# Fitting a helical minibinder to a MaoC-like protein

The target is a putative MaoC-like protein from Roseobacteraceae bacteria. The site of interest brings together a stretch near the start of the chain and a strand and loop from much further along, mixing charged, polar and hydrophobic side chains.

Target sequence: MNLSPGRYGYHDLASGDCLVTGARVISAELIDDFARVSGDTYEIHMSDAAAQAKGFERRVAHGLLVLAVIDGLKNNAPARFDALASLGWTWRFVAPVLVGDTISARFVIREKRLTANGKRGITKITAQAMNQHGAIVQEGENGLIFDL

Starting minibinder, 84 residues long: MTKTEKLLKIFQVAFEAFEKFYEENKDNPEKLKGLIMVLLVAIIILYKLADKVEDEELRKKINEANDKYVNLRRKAKRRLEALQ

Backbone model:
């Protein structure tokens, strides 16, 4: 069920609850900024010509840029997971993301458990990044830890 | 039945009573506040119960019951907000 606007602590979440994000355009400027920050200047990210030589229509966004973008969209969505921190990601790139594509994401609660000392809660979340056509371009899992 | 299975059954049966209580009292803010508190206690107990269980099928059933309690509590919280 899609979560209505609001903040959701560990005890406010059930399996199947879905956080839906807004969207963001993956602009050339955004790709350039990420190349500068990460140091990843591989040629398919930096020019249309290089990308086209490798069989892509246009410049290809860094896969990790897209993951960073959907994490930011999650943290600014109308429904918010009121978590302390991310425990990490298991993530794969399913299809290329090209300059000018629009990215949004869905995050679904799959499992909840308490930490060994019982003072915190952990959620296992499946996530999908979608483009402007509704096609899944990236997917995986995110772990979040919560105060109780 | 094991002790855990007996406790789960108690929570499953009690859920119907909590639903009825909500429907009968959803226009009363003080009754809703009490319900929200009691449901939180049940949710915490069910989490702790599920965490102790090694049987994956039983743990799944406990978590399903817990999810029902979470959904009812969220419904009561939204109703309370609408009354204020």
């Amino acid at each position: 069920m899609n979560l209505s606007p609001g903040r959701y602590g560990y005890h406010d979440l059930a399996s199947g609850d879905c956080l839906v994000t807004g969207a963001r355009v993956i602009s050339a400027e955004l790709i350039d900024d990420f190349a500068r920050v990460s140091g990843d200047t591989y040629e398919i990210h930096m020019s249309d010509a290089a990308a086209q030589a490798k069989g892509f229509e246009r410049r290809v966004a860094h896969g990790l840029l897209v993951l960073a973008v959907i994490d930011g969209l999650k943290n600014n969505a109308p429904a918010r997971f009121d978590a302390l921190a991310s425990l990490g990601w298991t993530w794969r790139f399913v299809a290329p993301v090209l300059v000018g594509d629009t990215i949004s994401a869905r995050f679904v609660i799959r499992e909840k458990r308490l930490t060994a000392n019982g003072k915190r809660g952990i959620t296992k979340i499946t996530a999908q990044a979608m483009n402007q056509h509704g096609a899944i371009v990236q997917e995986g899992e995110n772990g979040l830890i919560f105060d109780l | 039945m094991t002790k855990t299975e007996k406790l789960l059954k108690i929570f499953q049966v009690a859920f119907e009573a909590f639903e009825k209580f909500y429907e009968e009292n959803k226009d009363n803010p003080e009754k809703l506040k009490g319900l929200i508190m009691v449901l939180l206690v049940a949710i915490i107990i069910l989490y702790k119960l599920a965490d102790k269980v090694e049987d994956e099928e039983l743990r799944k059933k406990i978590n399903e019951a817990n999810d029902k309690y979470v959904n009812l509590r969220r419904k009561a919280k939204r109703r309370l907000e609408a009354l204020q």

All structures and changes in binding described here are computed predictions, with no measurements behind them. Each mutant is made from the best design so far, called the template, and compared with it. Substitutions always refer to the binder.

## The binder's second and third helices

What does L40D+D67E+R74E do to the starting design?

Result: The mutant scores below the template. Helix 2 trades a hydrophobic leucine for an acid, while helix 3 lengthens an acid and reverses a positive charge. Neither design can be placed reliably on the target, so contacts cannot explain the difference.

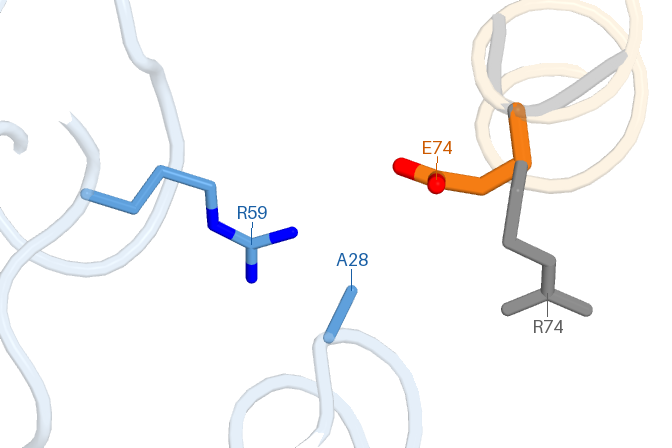
R74E near target Ala28 and Arg59, with the old binder overlaid on the new pose, the old side chain gray, the new one orange and target residues blue. The close-ups each come from a single predicted structure, whose polar contacts are dashed; the text goes by what most predictions agree on, which may be fewer bonds.

How does Y47F+R73H fare?

Result: It scores below the starting design. Position 47 on helix 2 keeps its ring but loses its hydroxyl, and position 73 on helix 3 swaps arginine for a shorter, mostly neutral histidine. The binder's placement stays uncertain.

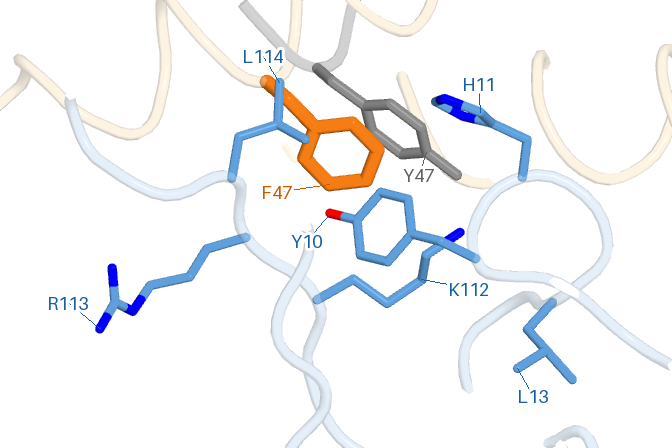
Y47F with nearby target residues, including Tyr10, His11 and Leu114.

What happens with D67L+K77E, both on helix 3?

Result: The pair scores below the template. An acid becomes hydrophobic and a lysine becomes acidic, with no dependable pose to show what either would touch.

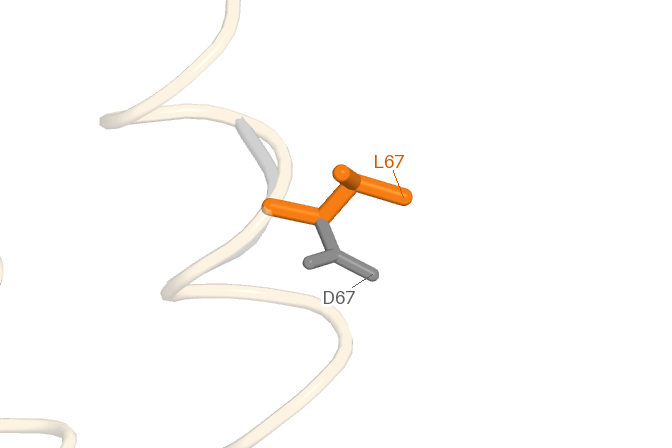
D67L, with the old binder overlaid on the new pose and no target residue close enough to draw.

What if R73Q+R74Q neutralizes the neighbouring arginines on helix 3?

Result: This mutant scores below the template too. Glutamine can still form hydrogen bonds but cannot make salt bridges. Whether that matters here is unclear, since neither design docks convincingly.

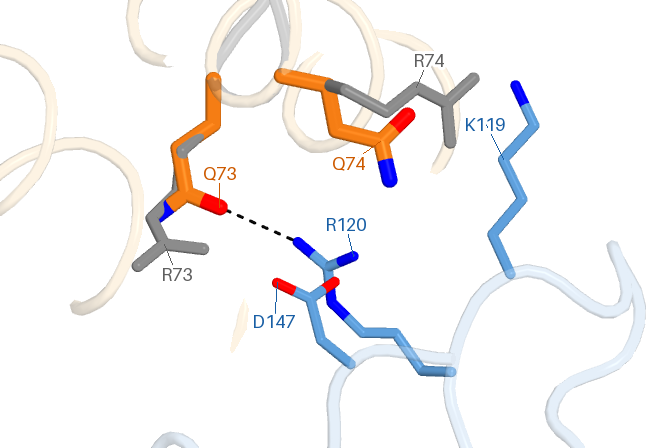
R73Q+R74Q near target Lys119, Arg120 and Asp147, with the old binder overlaid on the new pose.

How does R73N+R74E compare at the same positions?

Result: Its score falls below the template's. A positive patch becomes a negative one, and again there is no trustworthy interface to interpret.

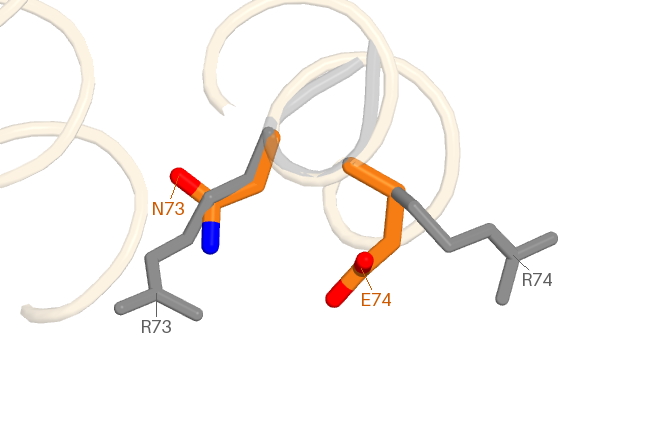
R73N+R74E, with the old binder overlaid on the new pose and no target residue within drawing range.

What comes of L40F+I43T+D51E, all on helix 2?

Result: The combination scores below the starting design, which remains the template. It adds an aromatic ring at 40, a small polar group at 43 and a longer acid at 51, but leaves the binding mode unresolved.

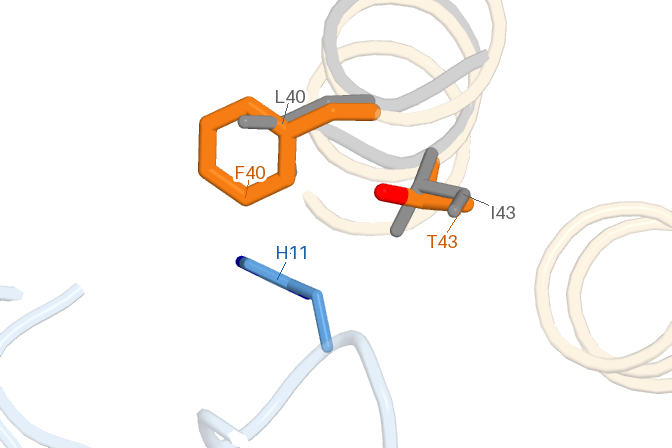
L40F+I43T beside target His11, with the old binder overlaid on the new pose.

Where does I43L+Y47M+K77F land?

Result: It scores far above the template and replaces it. The binder now has a well-defined predicted pose. On helix 2, Leu43 rests against target His11, while Met47 reaches target Tyr10, His11, Leu114 and Leu148. Phe77 on helix 3 makes no lasting contact.

A flexible methionine may fit this largely hydrophobic patch better than a rigid aromatic ring. The contacts point to helix 2 as the source of the gain, although none of the substitutions is tested alone.

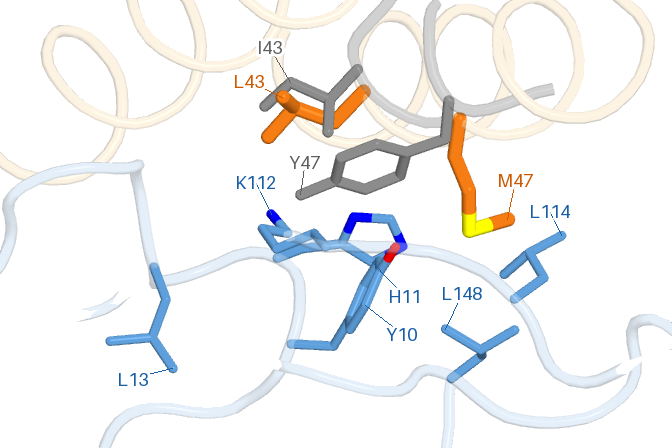
I43L+Y47M among target residues including Tyr10, His11, Leu114 and Leu148.

## Along the target's His11 to Asp17 stretch

What does D51N+V70E+R78M do to this new template?

Result: The mutant scores far below it, and the pose becomes uncertain. In the template, binder Asp51 touches target Leu114, binder Val70 nestles against target Asp12, Leu13 and Ala14, and binder Arg78 grazes target Ser4. Glutamate at 70 would bring a negative charge close to target Asp12, a plausible cause, though the other substitutions may contribute.

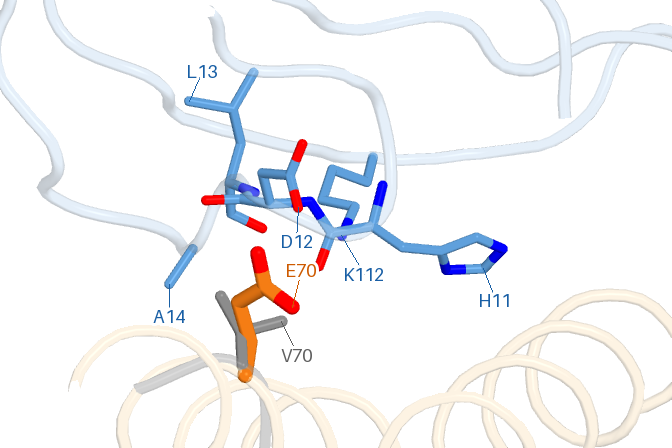
V70E overlaid on the earlier pose, near target Asp12, Leu13 and Ala14.

What is the effect of I44L+R78S?

Result: The score drops far below the template's. On helix 2, Leu44 leans on target His11, which Ile44 only brushes. On helix 3, the short Ser78 gives up arginine's faint contact with target Ser4. These modest contact changes do not explain so large a loss.

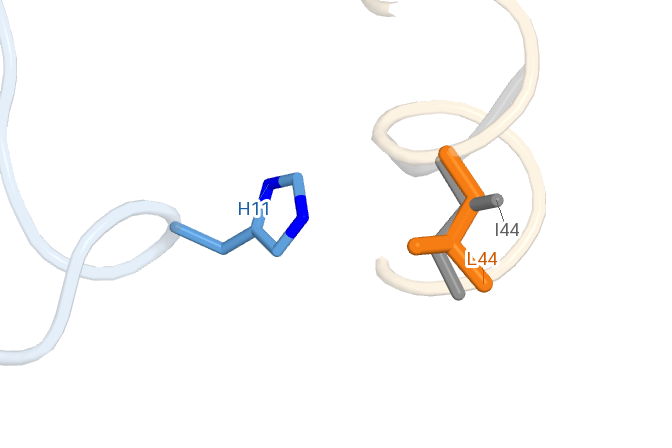
I44L next to target His11.

How does the design respond to D51V+D67E?

Result: It scores far below the template and no longer has a reliable placement. The template's Asp67 sits against target Ala14 and Ser15, hydrogen bonding to both the serine's backbone and its side chain. A longer glutamate may fit less comfortably there. Meanwhile, valine removes the polar group from binder position 51, beside target Leu114, so either change could be responsible.

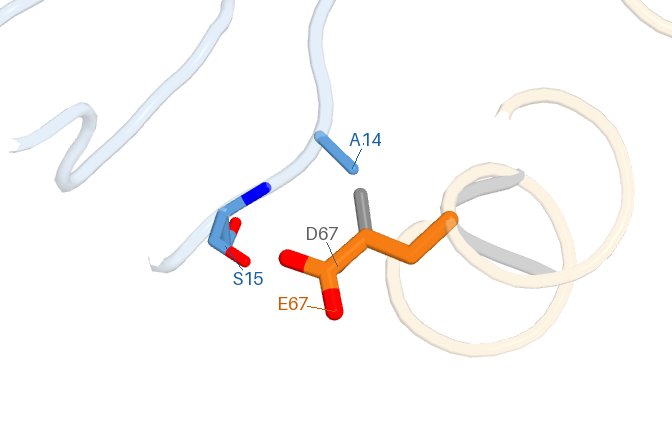
D67E overlaid on the earlier pose, beside target Ala14 and Ser15.

What about N71L+R73Y on helix 3?

Result: This pair scores far below the template, with no clear pose. Before the change, binder Asn71 only skims target Ala14 and Asp17, while binder Arg73 forms a salt bridge with target Asp12. Tyrosine cannot supply that positive charge, which may account for the drop, although leucine's share is unknown.

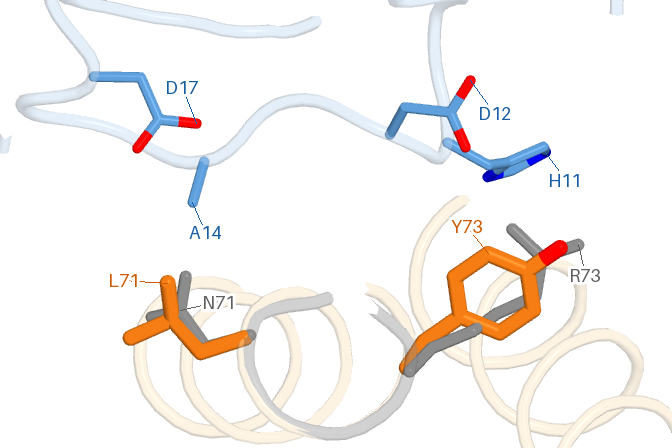
N71L+R73Y overlaid on the earlier pose, with target His11, Asp12, Ala14 and Asp17.

## Around target Leu114 and His11

What follows from M47A+D51N on helix 2?

Result: The mutant scores far above the template, and both substitutions carry forward. Ala47 keeps the contact with target Leu114 but gives up methionine's reach to Tyr10, His11 and Leu148. Asn51 still touches target Leu114 and adds a hydrogen bond to the backbone of target Thr115. Elsewhere, binder Arg74 loses contact with target Tyr8.

Predicted binding thus improves even as some packing disappears. Asparagine's side chain can donate a hydrogen bond where a charged aspartate cannot, and alanine may let the helix settle more comfortably. Neither can take sole credit, and D51N was not enough when combined with V70E+R78M.

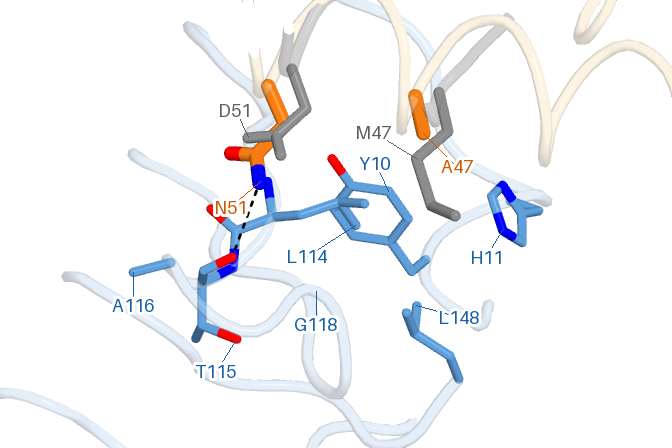
M47A+D51N with target residues including Tyr10, His11, Leu114 and Thr115.

How does L43V+D67E compare with that design?

Result: It scores far below the template. Val43 still meets target His11, and Glu67 retains aspartate's contacts with target Ala14 and Ser15, hydrogen bonds included. The losses appear elsewhere: binder Leu40 leaves target His11, and binder Asn66 loses its hydrogen bond to target Lys112. Shortening one side chain while lengthening another may shift the helices, preserving local contacts at their neighbours' expense.

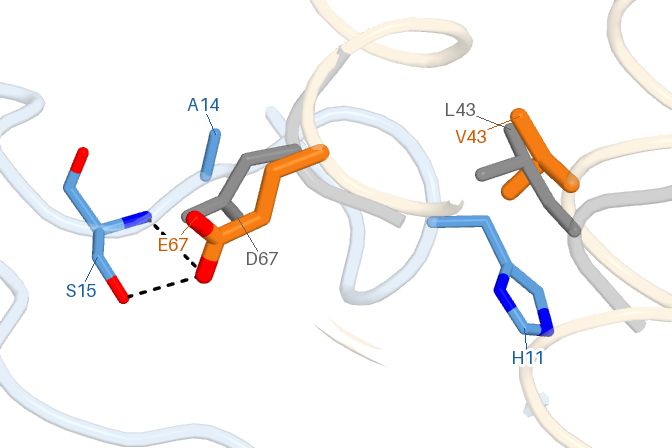
L43V+D67E with target His11, Ala14 and Ser15.

What does I44L+N51D+N66L bring?

Result: The mutant lands far below the template, and its placement is unreliable. The template's Ile44 lies against target His11, while its Asn51 and Asn66 hydrogen bond to the target's Thr115 backbone and Lys112, respectively. Aspartate lacks the amide donor, and leucine's side chain cannot hydrogen bond at all. Losing these polar links is a reasonable explanation, though the altered branching at 44 may also matter.

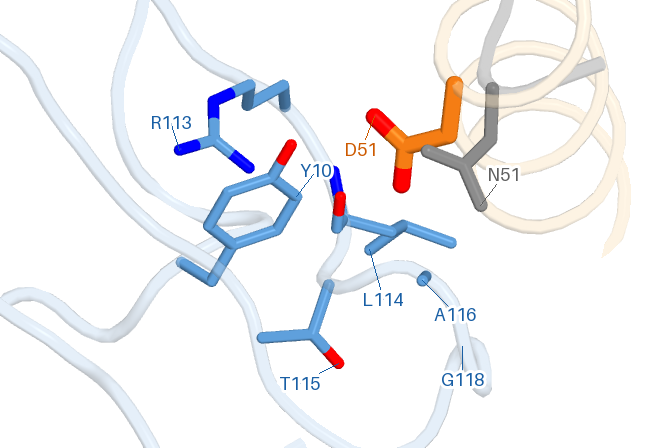
N51D overlaid on the earlier pose, near target Leu114, Thr115 and Ala116.

## Around target Asp12 and Ala14

What happens when N71I+F77K is introduced on helix 3?

Result: The design scores above the template and takes its place. Ile71 sits against target Ala14, which asparagine only grazed. Lys77, a return to the starting residue, forms a salt bridge with target Asp12 where phenylalanine had no steady partner. Both make chemical sense, pairing a hydrophobic side chain with a methyl group and a base with an acid, but their contributions cannot be separated.

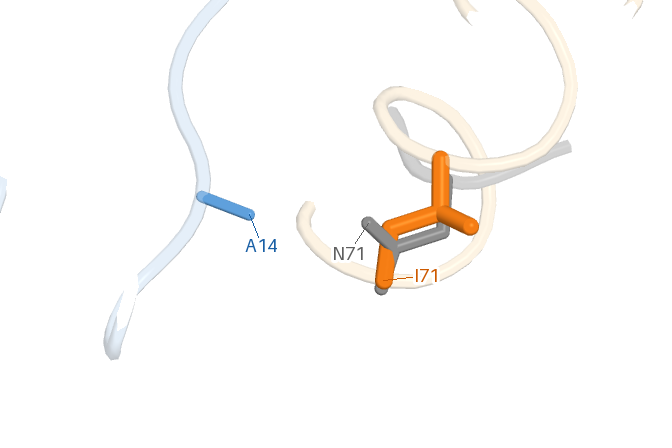
N71I beside target Ala14.

Where does L40K+A47G+V70I stand?

Result: It scores below the template. Lys40 only brushes target His11 and Leu148, whereas leucine rested on the histidine, and Gly47 keeps little of alanine's contact with target Leu114. Ile70 adds target His11 to valine's contacts, and binder Asn51 gains a hydrogen bond to the backbone of target Leu114.

However, binder Ile44 and Asp67 stop packing against target His11 and Ser15, respectively, and binder Asn66 loses its bond to target Lys112. The looser fit probably outweighs the gains, and glycine may also destabilize helix 2.

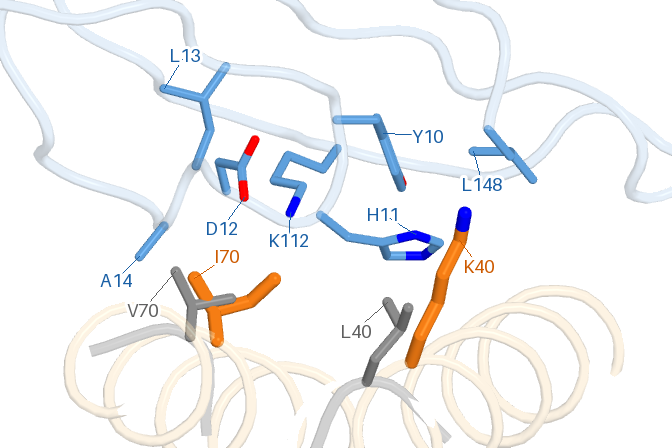
L40K+V70I with target residues including His11, Asp12, Ala14 and Leu148.

## The whole interface

The best design is the N71I+F77K mutant, which scores far above the start and has a confidently predicted interface. With position 77 back to lysine, its net changes are I43L+Y47A+D51N+N71I.

Final sequence: MTKTEKLLKIFQVAFEAFEKFYEENKDNPEKLKGLIMVLLVALIILAKLANKVEDEELRKKINEANDKYVILRRKAKRRLEALQ

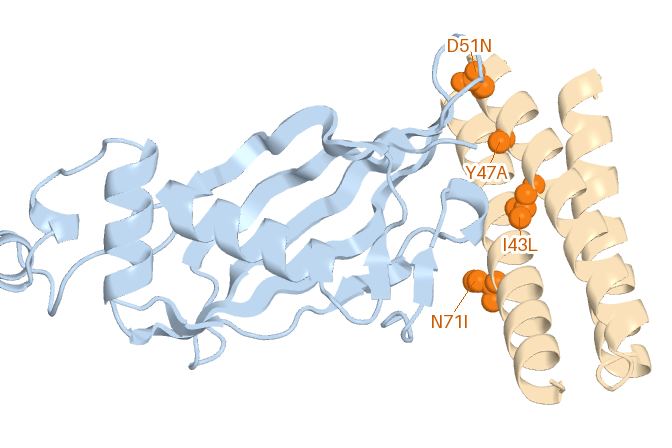
The final complex, with the target pale blue, the binder pale orange and side chains that differ from the start shown as orange spheres.

What does this target want from a binder? Every mutant combines substitutions, so preferences at single positions are inferences. On helix 2, the predictions favor aliphatic side chains, Leu40, Leu43 and Ile44, gathered around target His11. They also favor a small Ala47 against target Leu114, paired with an Asn51 whose amide reaches the backbone of target Thr115.

On helix 3, they favor hydrophobic Val70 and Ile71 over target Ala14, surrounded by polar partners. Binder Asn66, Asp67 and Arg78 hydrogen bond to target Lys112, Ser15 and Ser4, respectively. Positive charges meet the target's acids: binder Arg73 and Lys77 pair with target Asp12, while binder Arg74 pairs with target Asp17 and hydrogen bonds to the Asp12 backbone.

The predictions argue against an acid at binder position 70, removing the arginines from this face, replacing Asp67, or giving up the amides at 51 and 66. Lysine at 40 and glycine at 47 also look unpromising. Even conservative swaps such as L43V, I44L and D67E appear only in lower-scoring mutants, suggesting that this site needs side chains matched in length and branching as well as in charge and polarity.